Nanobody design against the histidine triad nucleotide-binding protein of Entamoeba histolytica

The nanobody covers a surface of this protein formed by a helix near the amino terminus, several loops and parts of the strands. All structures and outcomes described here come from computation, and none has been measured in an experiment.

Target sequence: MADSCIFCKIAQKQIPSTIVYEDDEIFAFKDINPIAPIHILVIPKQHIASLNEITEENEAFIGKVLYKVSLIGKKECPEGYRVVNNIGEDAGQTVKHIHFHILGGKKLAWDKL

Starting nanobody: QVQLQESGGGLVQAGGSLRLSCTTSGFTEDIGIDSWFRQAPGEEREFVGAILTKNDNSDYADSVKGRFTISRDNAKNTFYLQMNSLKTEDTAVYYCARFSHTAMYDWYEVWGQGTQVTVSS

Modelled complex:
């Protein structure tokens, strides 16, 4: 169940956040500890643990999520932005709900991975 | 490592009050979400409430809103759950959790081991 998931609770507005964009499928909010001048998290409202859980059944849905990421990114960071999605332990994912980081508002060094 | 430990659980009569503590040890980030969850027997773990460490904004599950309050004492590296007007359906194991990230790491979560709260009629 998604009831213990922190990002589900943020999307349900049971945990306070600064909302950037919301529709029936997507919730986007400002990261509380930004690492760039623009740092937004975009999450599906549907609880999906990671990109490893995507199947042919929901591939179109994740495409919709990425389209919304692009709309938000273009609006918030017209000079460019980086999209980051971390999957698995080596990439530092421990919260098992898909979240896309939008980073921008400055020049972003490639060697900061 | 950061560790969380709950304390203050016990047996209490319906209508009573109880205060749970969650003490942090190890590294402490100042920015994050300090939260309480609970799990009744045979049920999934459910959200109780959270407080944002940056500005102390908080919110609660509808079932506890108005009865439970989260507060923090940074000098003691502790946050609390004040539970008032307790009901038998509040009987559960209560867990504290912290959600945060750093410049080097994506969001992570740390959980306590849980403390039993039993509300008798």
């Amino acid at each position: 169940m998604a009831d213990s998931c922190i990002f589900c609770k943020i999307a349900q507005k049971q945990i306070p956040s600064t909302i950037v964009y919301e529709d029936d499928e997507i919730f986007a909010f400002k990261d509380i500890n930004p690492i760039a001048p623009i740092h937004i998290l975009v999450i599906p409202k549907q609880h999906i643990a990671s990109l490893n859980e995507i199947t042919e059944e929901n591939e179109a849905f994740i495409g919709k999520v990425l389209y919304k990421v692009s709309l938000i990114g273009k609006k918030e960071c017209p000079e460019g932005y980086r999209v980051v999605n971390n999957i698995g332990e080596d990439a530092g994912q421990t919260v098992k709900h898909i979240h896309f980081h939008i980073l921008g508002g400055k020049k972003l060094a490639w060697d900061k991975l | 490592q950061v560790q969380l430990q709950e304390s203050g659980g016990g047996l209490v009569q319906a209508g009573g009050s109880l205060r749970l503590s969650c003490t942090t040890s190890g590294f402490t980030e100042d920015i994050g979400i300090d939260s309480w969850f609970r799990q009744a027997p045979g049920e999934e773990r459910e959200f109780v409430g959270a407080i944002l460490t940056k500005n102390d904004n908080s919110d609660y599950a509808d079932s506890v809103k108005g009865r439970f309050t989260i507060s923090r004492d940074n000098a003691k590296n502790t946050f609390y759950l004040q539970m008032n007007s307790l009901k038998t359906e509040d009987t559960a194991v209560y867990y504290c959790a912290r959600f945060s990230h750093t410049a080097m790491y994506d969001w992570y979560e740390v959980w306590g081991q849980g403390t039993q709260v039993t509300v008798s009629s």

Numbering is sequential along each chain rather than by an antibody scheme. Each step alters the binder and is compared with the baseline, the best design so far.

What follows from swapping asparagine 57 to arginine in CDR2 and aspartate 106 to glutamate in CDR3?

Prediction: The pair is computed to be unfavorable, and the baseline stands. Binder Asn57 rests against target Pro16, while binder Asp106 hydrogen-bonds to target Asn86, His99 and His101. The variant cannot be placed reliably, so its contacts are unknown and neither swap can be singled out.

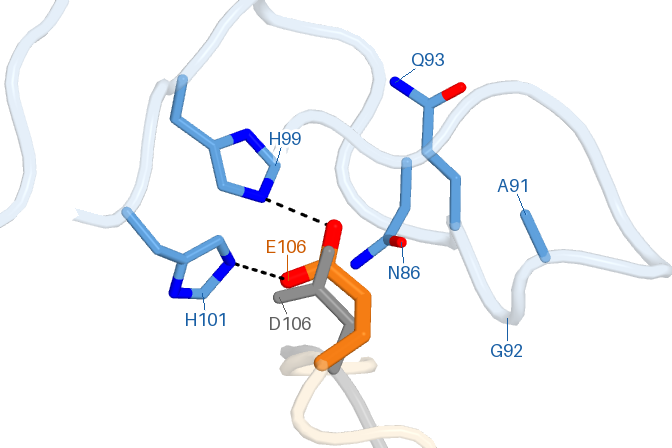
Aspartate 106 (gray) to glutamate (orange), with target residues including Asn86, His99 and His101 in blue. In every panel, a dashed line is a polar contact in that particular model; the text follows the consensus of the predictions, so the two can differ.

How does isoleucine 31 to asparagine, in CDR1, fare?

Prediction: Predicted affinity increases, and this becomes the baseline. Ile31 simply lies against target Ile32 and Asn33. Asn31 still touches Ile32 but also hydrogen-bonds to its backbone and to Asn33, and binder Ser100 gains a bond to Asn33. An amide appears to suit the polar groups of this target loop.

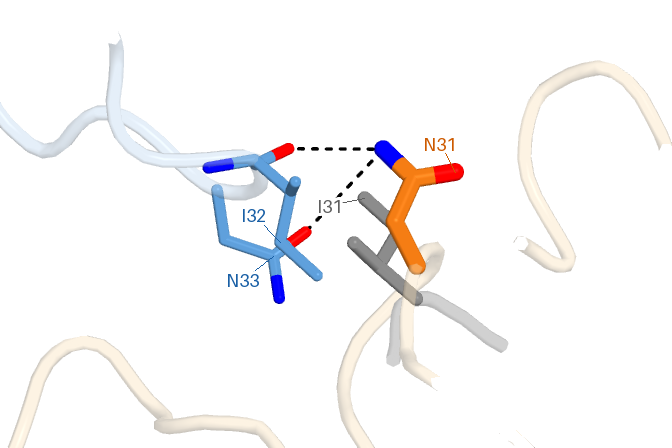
Isoleucine 31 to asparagine, beside target Ile32 and Asn33.

What does aspartate 59 to threonine do in CDR2?

Prediction: It is predicted to be slightly advantageous and is kept. Asp59 touches only target Gln14, whereas Thr59 hydrogen-bonds to that residue's backbone and also reaches Ile15 and Pro16. Threonine's hydroxyl and methyl plausibly match this mixed surface, although binder Asn57 loses its contact with Pro16.

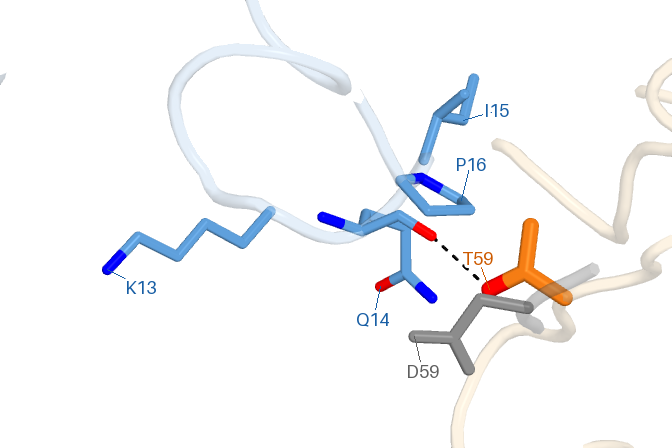
Aspartate 59 to threonine, with target Gln14, Ile15 and Pro16.

What about asparagine 31 to leucine in CDR1?

Prediction: Predicted affinity decreases slightly, so Asn31 stays. Leucine preserves the contact with target Ile32 and the main-chain bond to Asn33, but its side chain cannot hydrogen-bond. Like the isoleucine comparison, this suggests that the amide is useful.

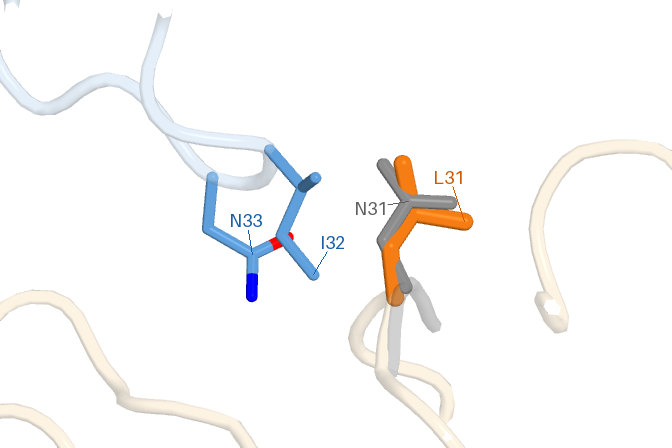
Asparagine 31 to leucine, next to target Ile32 and Asn33.

How does the design respond to serine 35 to leucine in CDR1 with aspartate 106 to leucine in CDR3?

Prediction: The combination is predicted to be severely damaging and is dropped. Leu35 meets target Ile6 more fully than serine does, but Leu106 trades the bonds to target Asn86, His99 and His101 for contact with Ala91 and Gly92. Binder Asn31 also loses bonds. Removing aspartate's polar network is a likely cause, though it is not tested alone.

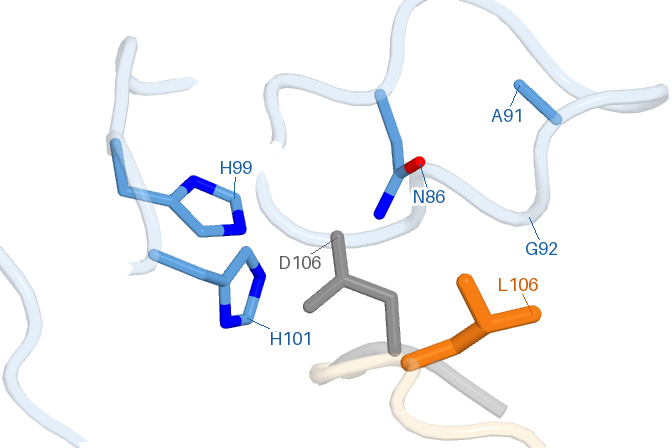
Aspartate 106 to leucine, among target Asn86, Ala91, Gly92, His99 and His101.

What comes of aspartate 34 to glutamate in CDR1 plus phenylalanine 99 to tyrosine in CDR3?

Prediction: The pair is predicted to be tolerated, with no clear gain, and the baseline is unchanged. Neither acid at binder position 34 has a lasting target contact, and either ring at 99 sits against target Ile6. Binder His101 loses bonds to target Asp31 and Asn33 while gaining contact with His39.

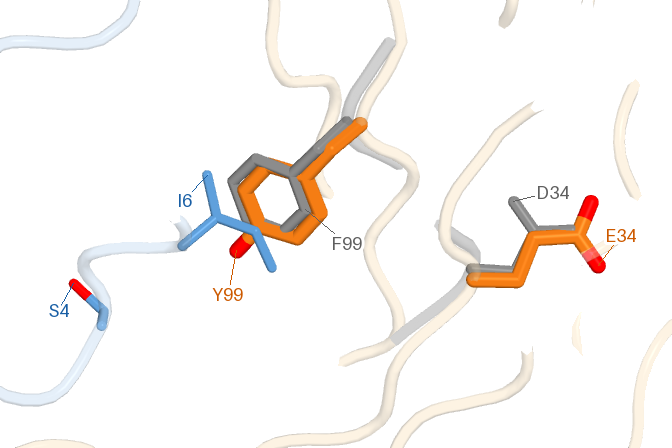
Phenylalanine 99 to tyrosine and aspartate 34 to glutamate, with target Ser4 and Ile6.

What is the effect of tryptophan 107 to phenylalanine in CDR3?

Prediction: This swap is computed to be unfavorable, and Trp107 remains. Tryptophan nestles among target Phe7, Asp31, Ile32, Leu41 and Val95 and hydrogen-bonds to Asp31. Phenylalanine keeps a backbone bond to target Thr94 and picks up Ile6, but loses Leu41 and Asp31. The site seems to reward the larger ring and its NH donor.

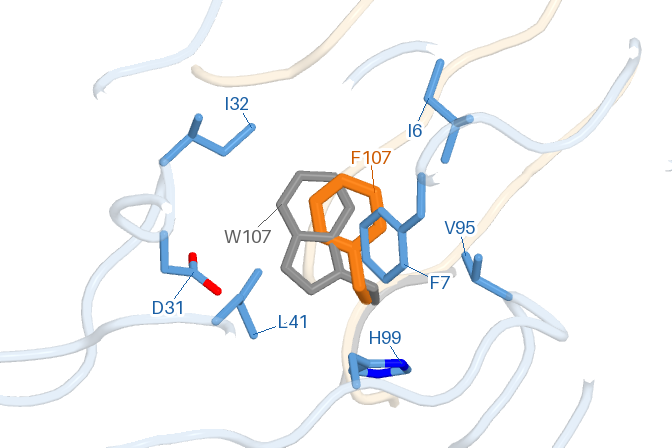
Tryptophan 107 to phenylalanine, with target residues including Phe7, Asp31, Ile32 and Leu41.

How do aspartate 30 to glycine in CDR1 and threonine 102 to alanine in CDR3 fare together?

Prediction: They are computed to be favorable, and both enter the baseline. Neither original residue steadily touches the target. Afterward, Gly30 only grazes target Asn33, and Ala102 still has no steady partner. The contacts do not explain the gain.

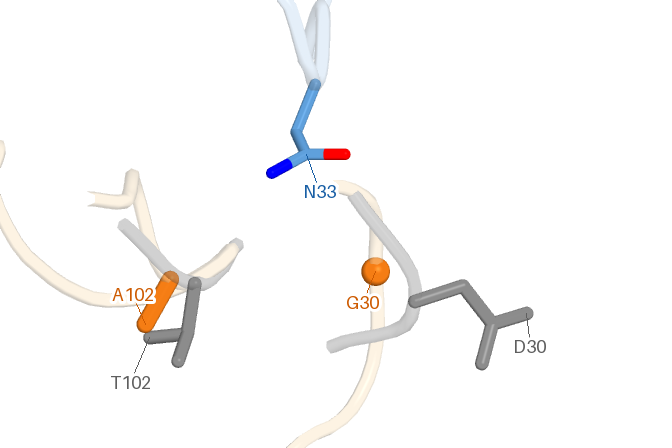
Aspartate 30 to glycine and threonine 102 to alanine, with target Asn33.

What happens with methionine 104 to glycine in CDR3?

Prediction: Predicted affinity is about the same, and the swap is not carried forward. Neither residue consistently engages the target. Elsewhere, hydrogen bonds to target Asp3 and Gln14 disappear without evident cost.

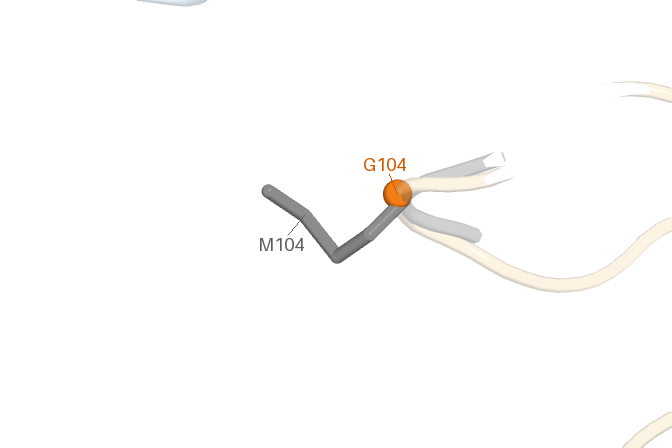
Methionine 104 to glycine, with no target residue near enough to draw.

What results from glycine 32 to serine in CDR1 with tyrosine 105 to glycine in CDR3?

Prediction: The pair is predicted to be advantageous and joins the baseline. Binder position 32 just brushes target Ile32 before and after, and position 105 makes no steady contact in either form. Binder Ala50 loses touch with target Ile15. None of this accounts for the improvement or shows which swap matters.

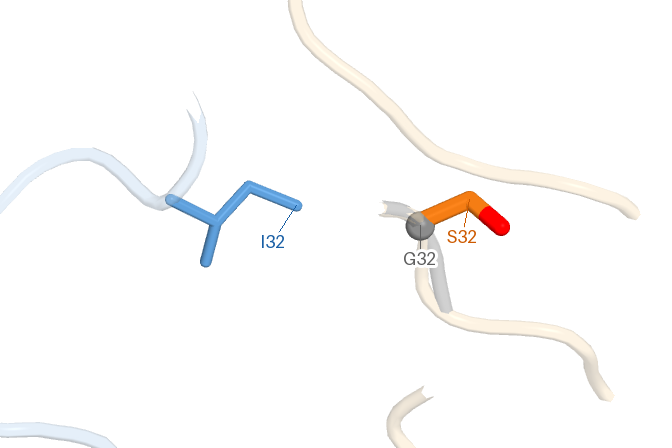
Glycine 32 to serine, near target Ile32.

What do histidine 101 to lysine and aspartate 106 to serine, both in CDR3, do?

Prediction: Predicted affinity decreases sharply, and neither is kept. Lys101 replaces histidine's hydrogen bond to target Asp31 with a salt bridge and also bonds to His39. Ser106, however, touches only target Gly92, giving up the bonds to target Asn86, His99 and His101. That loss may outweigh the new charge pair, but lysine could share the blame.

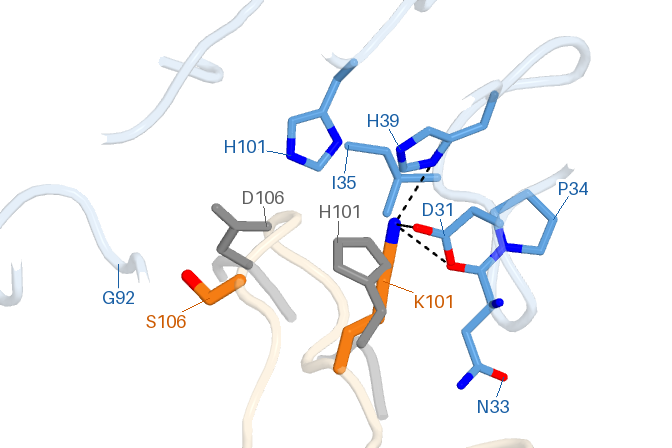
Histidine 101 to lysine and aspartate 106 to serine, with target residues including Asp31, His39, Gly92 and His101.

How does phenylalanine 99 to isoleucine, in CDR3, turn out?

Prediction: It is predicted to be damaging, so the baseline holds. Ile99 keeps the contact with target Ile6 and adds Phe7 and Val95. Yet binder Ile33 parts from Ile6, and binder Phe47 and Ser100 lose their bonds to target Asp3 and Asn33, respectively. The branched side chain may shift how the binder sits.

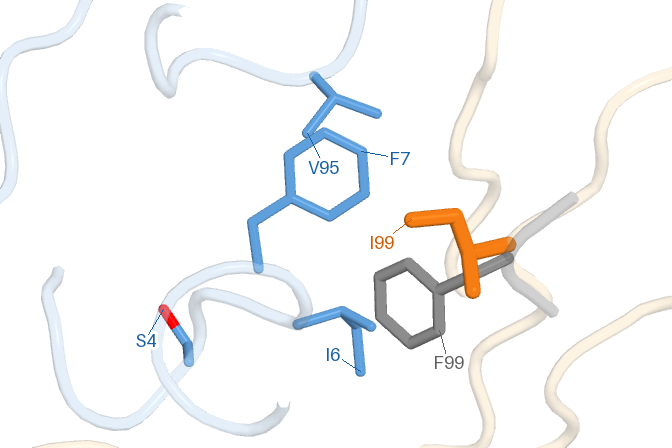
Phenylalanine 99 to isoleucine, with target Ser4, Ile6, Phe7 and Val95.

What about phenylalanine 99 to leucine?

Prediction: Leucine is computed to be unfavorable too, and Phe99 stays. It touches target Ile6 and Phe7, but binder Ile33, Phe47 and Ser100 suffer the same losses. Since the tyrosine-containing pair is tolerated, a flat aromatic ring seems preferable here.

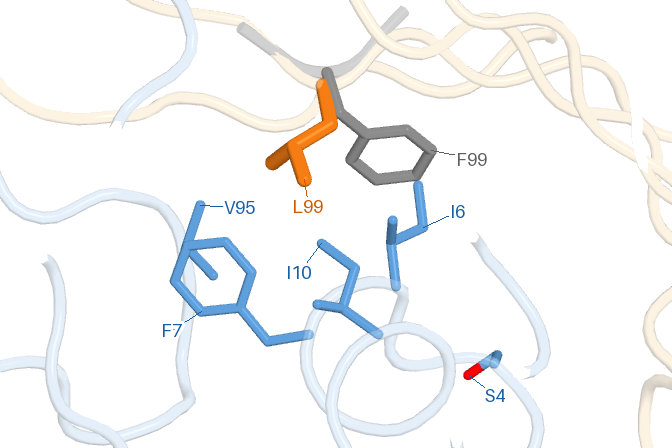
Phenylalanine 99 to leucine, with target residues including Ile6, Phe7 and Ile10.

What does glycine 30 to asparagine do in CDR1?

Prediction: The swap is computed to be roughly neutral, and Gly30 is retained. Both residues only skim target Asn33. Binder Trp107 gains contact with target Val95, while binder His101 loses a bond to the Asn33 backbone.

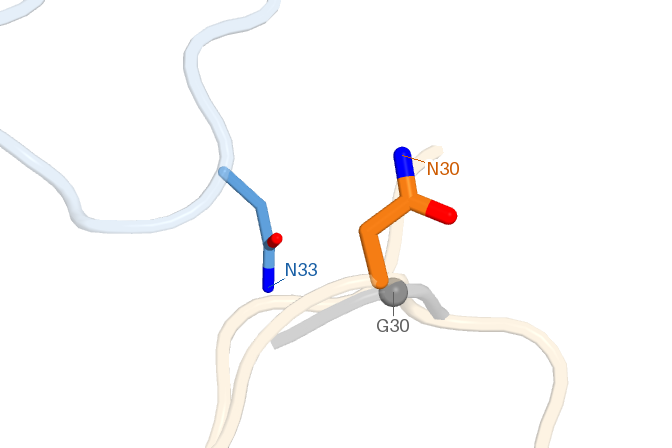
Glycine 30 to asparagine, beside target Asn33.

The best design carries Gly30, Asn31, Ser32, Thr59, Ala102 and Gly105. It is computed to be far more favorable than the start, and its interface is modelled with confidence.

Final sequence: QVQLQESGGGLVQAGGSLRLSCTTSGFTEGNSIDSWFRQAPGEEREFVGAILTKNDNSTYADSVKGRFTISRDNAKNTFYLQMNSLKTEDTAVYYCARFSHAAMGDWYEVWGQGTQVTVSS

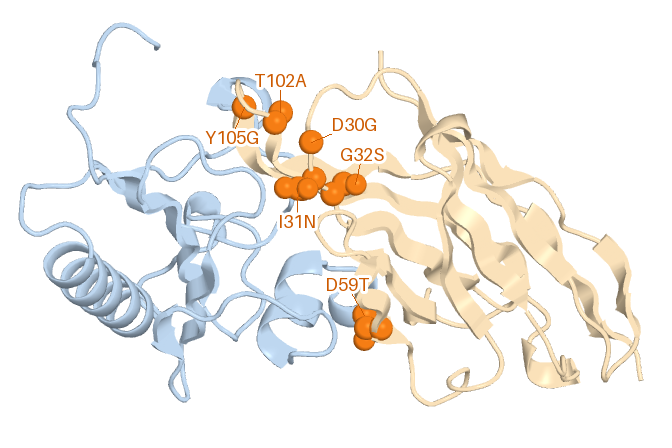
The final complex, with the target pale blue, the binder pale orange and side chains that differ from the start as orange spheres.

Against this target, the predictions favor a CDR3 with aspartate at 106 facing target Asn86, His99 and His101, tryptophan at 107 joining hydrophobic contact to a bond with target Asp31, and an aromatic ring at 99 against target Ile6. They also favor asparagine at binder position 31, which holds the loop around target Asn33 alongside binder Ser100 and His101, and, slightly, threonine at 59 beside target Gln14. The swaps at binder positions 30 with 102, and 32 with 105, help as pairs for unclear reasons.

The predictions argue against branched aliphatic residues at 99 or 31, a smaller ring at 107, and replacing Asp106. Every design lacking that aspartate fares worse, although each also carries a second swap.